The target is human mitochondrial glutaredoxin-2: SAGWLDRAAGAAGAAAAAASGMESNTSSSLENLATAPVNQIQETISDNCVVIFSKTSCSYCTMAKKLFHDMNVNYKVVELDLLEYGNQFQDALYKMTGERTVPRIFVNGTFIGGATDTHRLHKEGKLLPLVHQCYLKKSKRKEFQ

The starting design is an 87-residue minibinder: MNEELREILEEIKEILKEFKEKGKASKEMIERLKELRDRLKKMEPSEEDEEKVHRMAFLLYYMIYSFKLGKGMEHLELIEEGVELFE

Here is the predicted structure of the unmutated complex.
Amino acid sequence: SAGWLDRAAGAAGAAAAAASGMESNTSSSLENLATAPVNQIQETISDNCVVIFSKTSCSYCTMAKKLFHDMNVNYKVVELDLLEYGNQFQDALYKMTGERTVPRIFVNGTFIGGATDTHRLHKEGKLLPLVHQCYLKKSKRKEFQ
Amino acid sequence: MNEELREILEEIKEILKEFKEKGKASKEMIERLKELRDRLKKMEPSEEDEEKVHRMAFLLYYMIYSFKLGKGMEHLELIEEGVELFE
């Protein structure tokens, strides 16, 4: 889509803020950090209010991206099938979340589940407060400057 | 600051004031919030204002969502903190 609101993962449209992420910083090489994919995941989920660990052909991943897009939420996508060390990331995500499946979705640094879990949280009214609290937290950090 | 963005913020504050006085969201309040969201979507903001437009669009979505689920009072403090970020 060509909208100015942030959107990532294969569309490459107006999601410039989401596209400023992981894939450009390390050349997708984890050799310098090969023993610490957990650290890199933790950095990513700390830097971004919404992070979706995804694969490019995954339909559930597309559904999750659409949910956040429709809510006007900036989300960071990490496409594991495009990473040189994607399997090591999935192993780390398995340790952190209990499953290797995609999507693995984090909001405000906390794992909230896969696509079905996330849609359920949204219908229960629990998803958006988590995102809002993250936006408030990031804005307060700017106040200290 | 974009004048249209300022106008939208003032209408958000007016809707919020009415909500606080009535203690309940109305269908009319929700429709007014949706109209504001639609105005933001049609904007072509300067690079300086892009982040504010994005954050305000989310605030509107959060208010609409909260009001439709009857959770406006439960979320009121968070909504007000969100509005204050634009002041």
């Amino acid at each position: 889509s060509a909208g100015w609101l942030d959107r990532a993962a294969g569309a490459a449209g107006a999601a410039a803020a989401a596209a400023s992420g992981m894939e450009s910083n390390t050349s997708s090489s984890l050799e310098n950090l090969a023993t610490a994919p957990v650290n890199q995941i933790q950095e990513t989920i700390s830097d971004n209010c919404v992070v979706i660990f995804s694969k490019t052909s995954c339909s559930y991943c597309t559904m999750a991206k659409k949910l956040f897009h429709d809510m006007n939420v900036n989300y960071k996508v990490v496409e594991l099938d495009l990473l040189e060390y994607g399997n090591q990331f999935q192993d780390a995500l398995y340790k952190m979340t209990g499953e290797r499946t995609v999507p693995r979705i984090f909001v405000n640094g906390t794992f909230i589940g896969g696509a079905t879990d996330t849609h359920r949280l949204h219908k229960e009214g629990k998803l958006l407060p988590l995102v809002h609290q993250c936006y408030l937290k990031k804005s307060k950090r700017k106040e200290f400057q | 600051m974009n004048e249209e963005l300022r106008e939208i913020l003032e209408e958000i504050k007016e809707i919020l004031k009415e909500f606080k006085e009535k203690g309940k969201a109305s269908k009319e309040m929700i429709e007014r919030l949706k109209e504001l969201r639609d105005r933001l979507k049609k904007m072509e903001p300067s690079e300086e204002d892009e982040e504010k437009v994005h954050r305000m669009a989310f605030l509107l979505y959060y208010m609409i969502y909260s009001f439709k689920l009857g959770k406006g009072m439960e979320h009121l403090e968070l909504i007000e903190e969100g509005v204050e970020l634009f002041e």

The site comprises a largely helical stretch of the target, from H122 to K142, and a helix end and loop spanning D70 to N74. The binder meets it mainly through helices 3 and 4. All structures and effects described here come from computational prediction rather than measurement. Each mutant is compared with the parent sequence, meaning the best design up to that point.

The first mutant, F58L, replaces a helix 3 ring that lies against target V73, L128, V131, H132 and Y135. It is predicted to bind worse. No reliable complex emerges, but leucine may be too small to span this broad, mostly nonpolar patch.

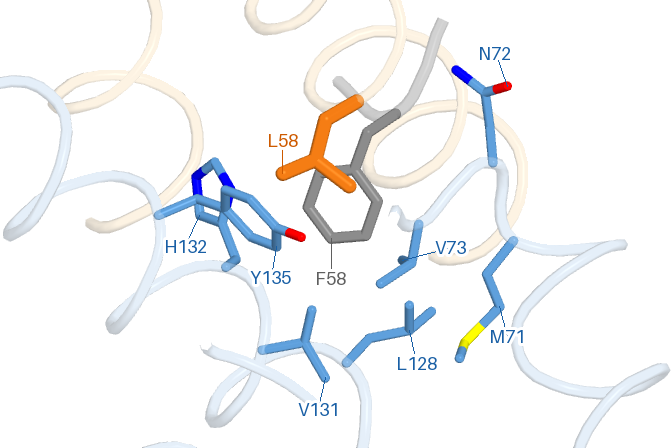
F58L, with the old side chain in gray, the new in orange, and target residues including V73, L128 and Y135 in blue. Only one of the repeated predictions is pictured each time, with dashes for its possible hydrogen bonds; a bond that most other predictions lack is treated as absent in the text.

K41Q alters a helix 2 lysine that only grazes target W4. The calculation disfavors it. The binder cannot be placed with confidence, and so marginal a contact does not explain why.

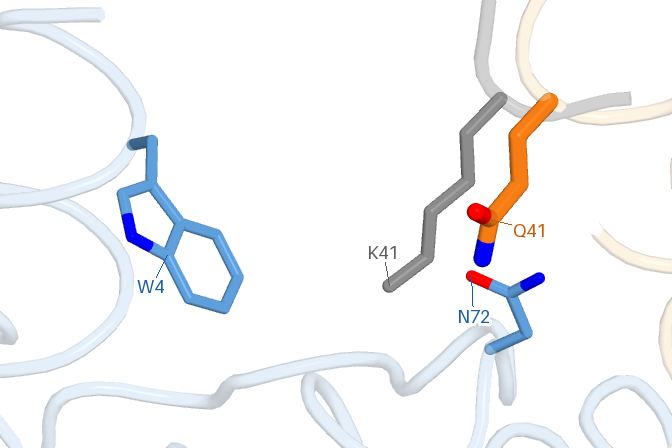
K41Q with target W4 and N72.

Y62R exchanges a helix 3 tyrosine resting on target L128, P129 and H132. Predicted binding worsens. The new arrangement is uncertain, though a charge may be poorly accommodated beside leucine and proline.

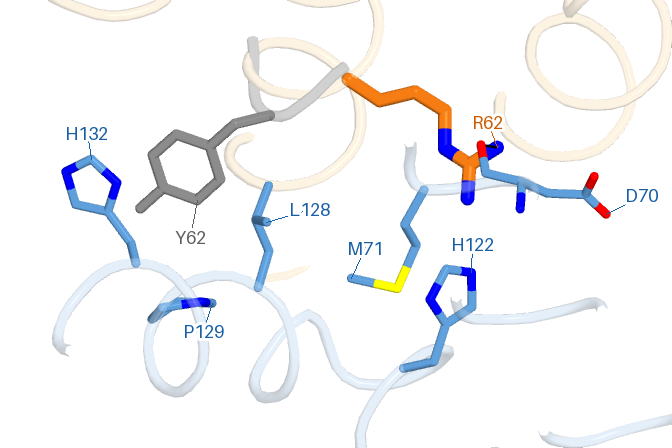
Y62R with target residues including L128, P129 and H132.

H54Q/A57K changes two helix 3 residues facing the target loop: the histidine hydrogen-bonds to N74 and the backbone of N72, while the alanine touches N72. This mutant is predicted to bind far better and becomes the parent sequence. Q54 retains both hydrogen bonds, and K57 still lies against N72. A flexible amide and a longer side chain may fit this polar loop more comfortably, but neither substitution can be credited alone.

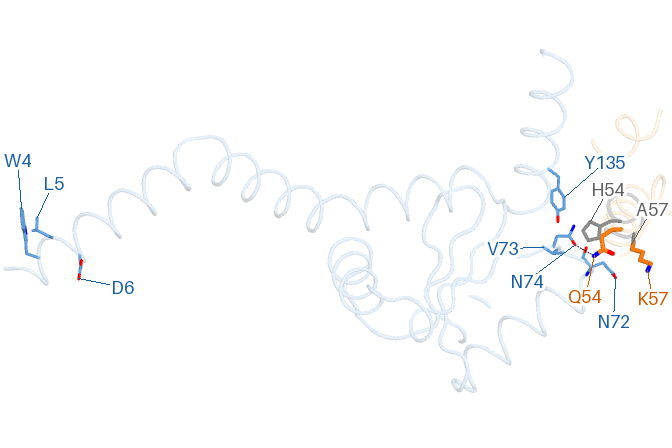
H54Q/A57K with target residues including N72, V73 and N74.

Y62I puts a branched aliphatic residue in place of the ring covering target L128, P129 and H132. It is strongly disfavored by the calculation. Isoleucine reaches only L128, suggesting that hydrophobicity alone is insufficient here.

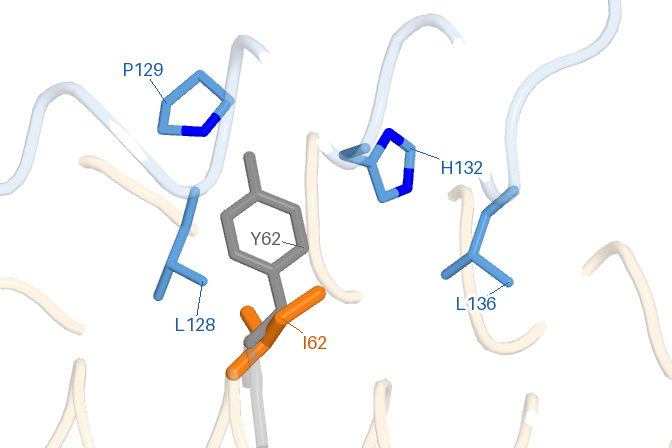
Y62I with target L128, P129, H132 and L136.

Q54N/K57M shortens the amide bonded to target N72 and N74 and removes the charge of the lysine lying on N72. The pair is predicted to bind far worse. No dependable structure results; shorter reach, lost polarity or both could be responsible.

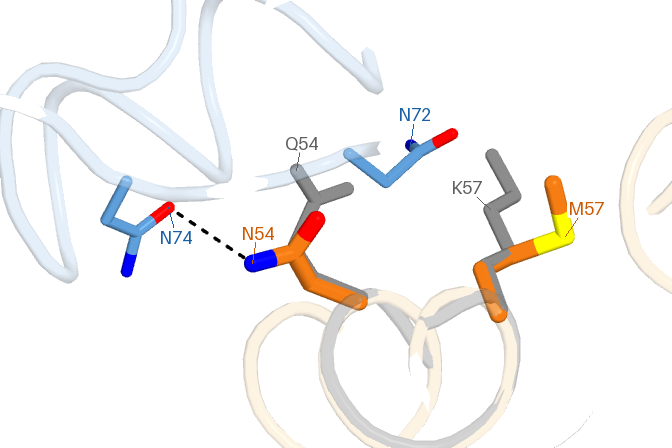
Q54N/K57M with target N72 and N74, the old binder superimposed on the new pose.

In Y62N, a small amide replaces the tyrosine that contacts target L128, P129 and H132. Predicted binding falls sharply. Asparagine touches L128 and hydrogen-bonds to H132, which apparently fails to compensate for losing P129 and several contacts made by binder helix 4.

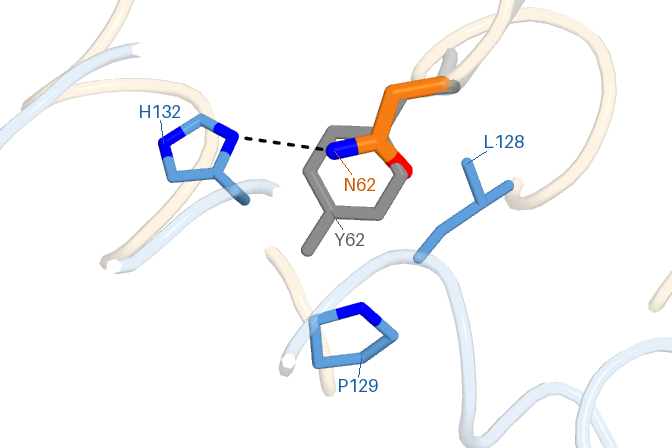
Y62N with target L128, P129 and H132.

R55F/Y62I combines replacement of that same tyrosine with removal of a helix 3 arginine lying along target Y135. The calculation strongly disfavors the combination. F55 meets target H132, Y135 and F144, while I62 again touches only L128. Because Y62I alone fares badly, the effect of R55F remains unresolved.

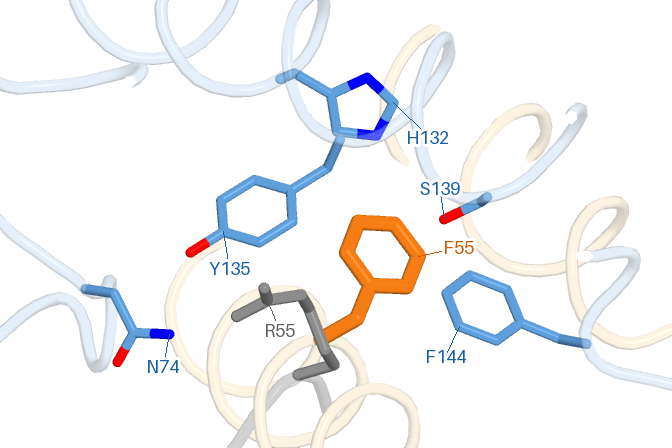
R55F with target residues including H132, Y135 and F144.

Y65H alters a helix 3 tyrosine that sits against target H122 and L128 and hydrogen-bonds to the H122 backbone. It is slightly favored by the calculation and is carried forward. Histidine preserves these interactions, so a smaller polar ring appears sufficient, although the contacts do not explain the gain.

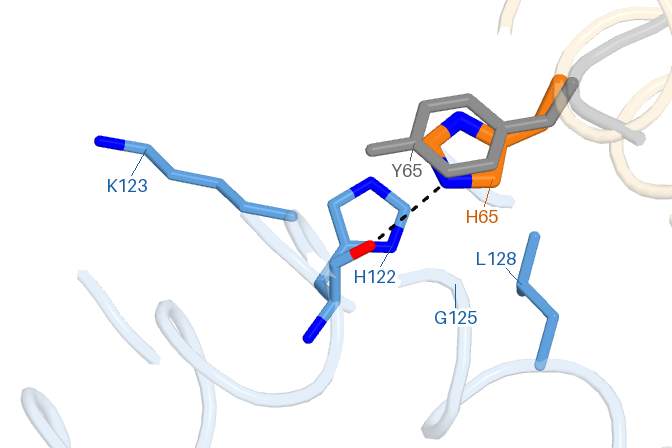
Y65H with target H122, K123, G125 and L128.

K24E/Y62S reverses the charge of a loop residue with no stable target contact and removes the ring over target L128, P129 and H132. Predicted binding is essentially unchanged, and the parent sequence is retained. E24 remains unengaged, while S62 touches L128 and hydrogen-bonds to H132. That bond alone cannot explain the tolerance, since asparagine also forms it.

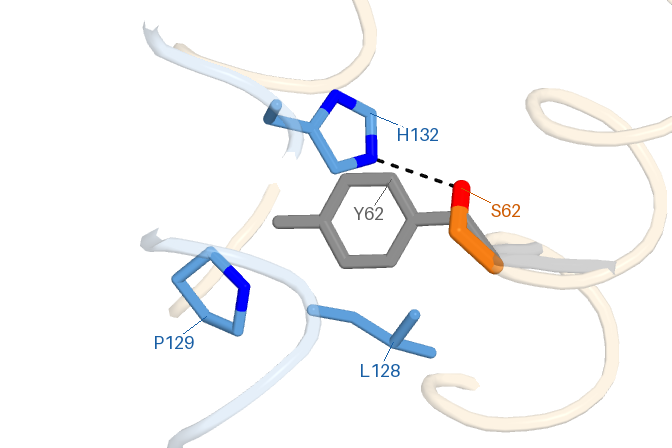
Y62S from the double mutant, with target L128, P129 and H132.

G82R adds a long, charged side chain where helix 4 just brushes target H132 and L136. The mutant is predicted to bind worse. Arginine hydrogen-bonds to H132 and contacts target Y135, but binder F58 loses H132 and binder R55 loses Y135. The added bulk probably displaces existing packing.

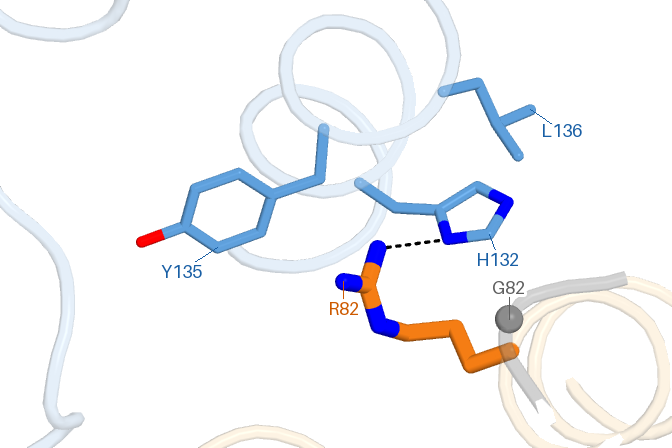
G82R with target H132, Y135 and L136.

Y62S by itself replaces the tyrosine on target L128, P129 and H132. The calculation shows no clear preference, so the tyrosine stays. Serine again hydrogen-bonds to H132, and a ring is evidently dispensable in this background. Both serine mutants carry binder H65, unlike the earlier substitutions at position 62, so the contrast may reflect background as well as side chain.

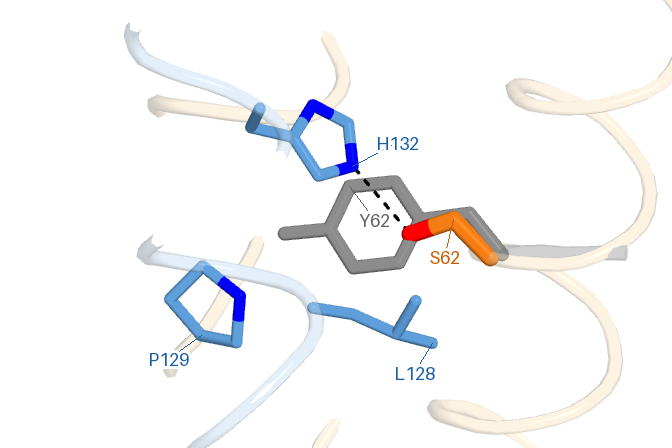
Y62S alone, with target L128, P129 and H132.

G82L places a nonpolar side chain at the glycine that skims target H132 and L136. It is disfavored by the calculation. Leucine contacts target H132 and Y135, and binder F58 again loses H132. The parallel with arginine points to size, more than charge, as the difficulty.

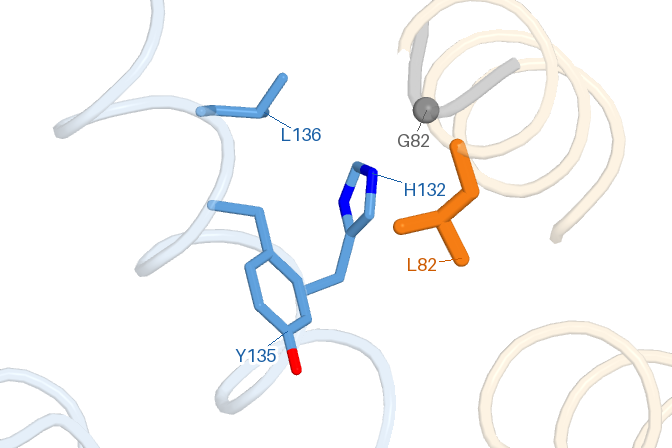
G82L with target H132, Y135 and L136.

K71Y replaces a helix 4 lysine that hydrogen-bonds to the backbone of target E124. Predicted binding improves, and this mutant becomes the parent sequence. The tyrosine rests on target G125, while binder H65 gives up its hydrogen bond to target H122. Glycine leaves the loop backbone exposed, plausibly offering a good surface for an uncharged side chain.

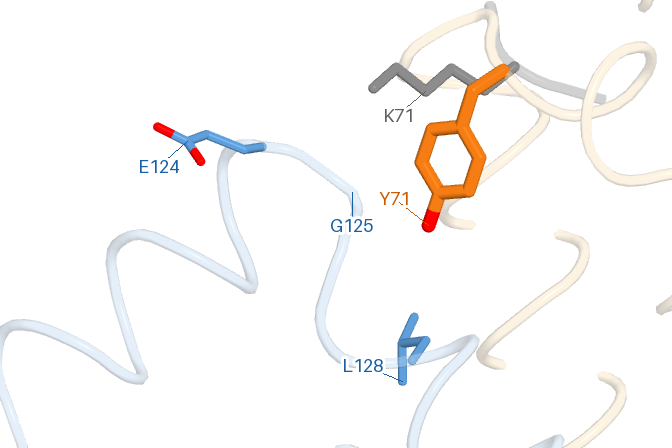
K71Y with target E124, G125 and L128.

F58Y adds a hydroxyl to the ring enclosed by target V73, L128, V131, H132 and Y135. It is predicted to bind far worse. The tyrosine hydrogen-bonds to the L128 backbone and trades packing against L128 and H132 for target N72 and L136. Accommodating the hydroxyl seems to shift the ring from its seat.

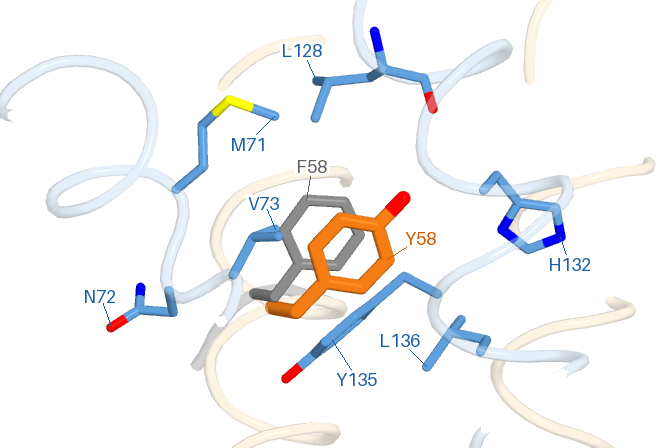
F58Y with target residues including N72, V73, L128 and Y135.

F58I puts a shorter, branched residue into the same pocket, between target V73 and the helix bearing L128 and Y135. The calculation strongly disfavors it. No trustworthy binding mode is obtained, but the substitutions at this position together suggest a need for both the shape and the nonpolar edge of phenylalanine.

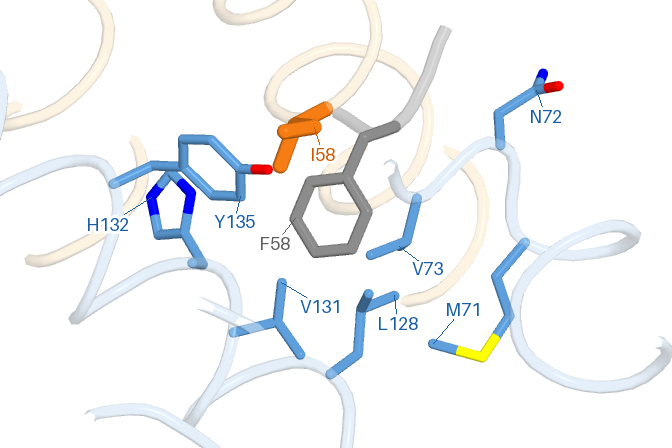
F58I with target residues including V73, L128, V131 and H132.

Y71L exchanges the ring on target G125 for an aliphatic side chain. Predicted binding stays about level, and the parent sequence stands. Leucine makes only glancing contact with target E124 and G125, while binder H65 regains its bond to the target H122 backbone. The benefit of K71Y may therefore owe more to removing lysine than to adding a ring.

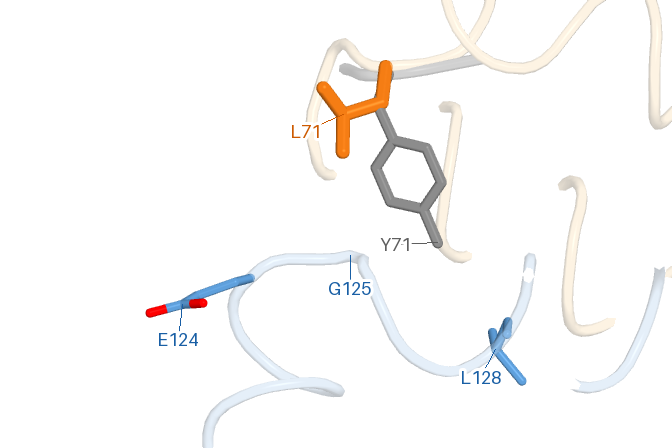
Y71L with target E124, G125 and L128.

H75K/L85E introduces two charges into helix 4, where the histidine touches target P129 and the leucine lies against target L136 and S139. This mutant is predicted to bind far worse. K75 scarcely reaches target G125 and P129, and E85 keeps only S139. Lost nonpolar packing is a likely cause, though the two contributions cannot be separated.

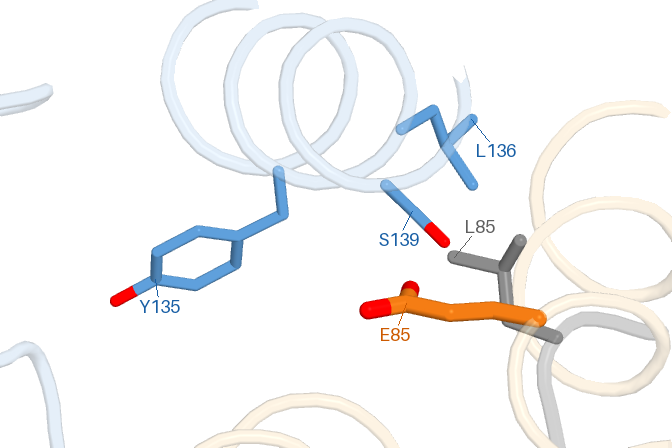
L85E with target Y135, L136 and S139.

R55N shortens the helix 3 side chain that runs along target Y135. It is strongly disfavored by the calculation. Asparagine finds no lasting partner, and binder F58 also loses Y135, suggesting that the long arginine both covers this ring and supports neighboring packing.

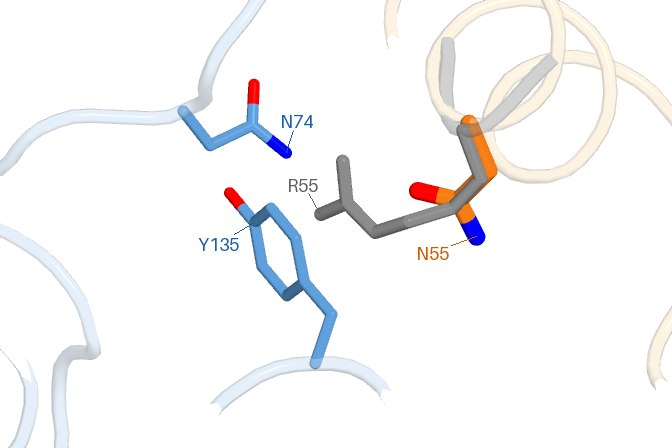
R55N with target N74 and Y135.

The best design overall, H54Q/A57K/Y65H/K71Y, has a confidently modeled interface and is predicted to bind far better than the starting design: MNEELREILEEIKEILKEFKEKGKASKEMIERLKELRDRLKKMEPSEEDEEKVQRMKFLLYYMIHSFKLGYGMEHLELIEEGVELFE

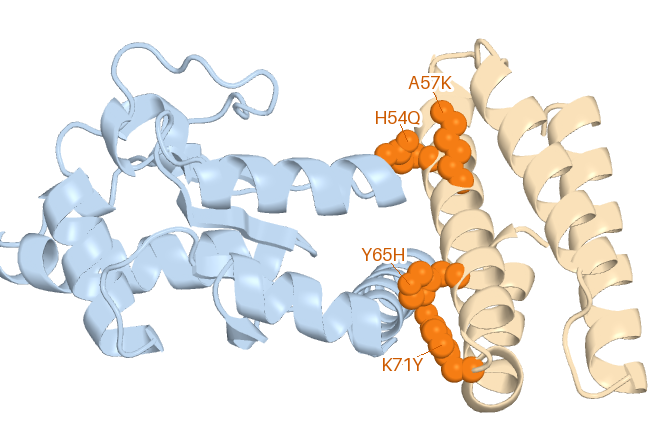
The final complex, with the target in pale blue, the binder in pale orange and the side chains that differ from the start as orange spheres.

Against this target, the predictions favor a binder centered on F58, whose ring fills the patch around target V73, L128 and V131. Beside it, binder R55 supplies a long side chain over target Y135, and binder Y61, which is not varied, covers target M71 and L128. Binder Q54 and K57 are favored as a pair at the target's N72 to N74 loop. Histidine has a slight advantage at binder position 65, and position 71 does better with uncharged tyrosine or leucine than with lysine. Position 62 accepts tyrosine or, at least alongside H65, serine.

The predictions also favor retaining binder K41, keeping H75 and L85 against target P129 and L136, and leaving glycine at position 82. The binder changes they argue against are bulk at 82, paired charges at 75 and 85, a hydroxyl or aliphatic replacement at 58, asparagine at 55, Q54N/K57M, and arginine, isoleucine or asparagine at 62.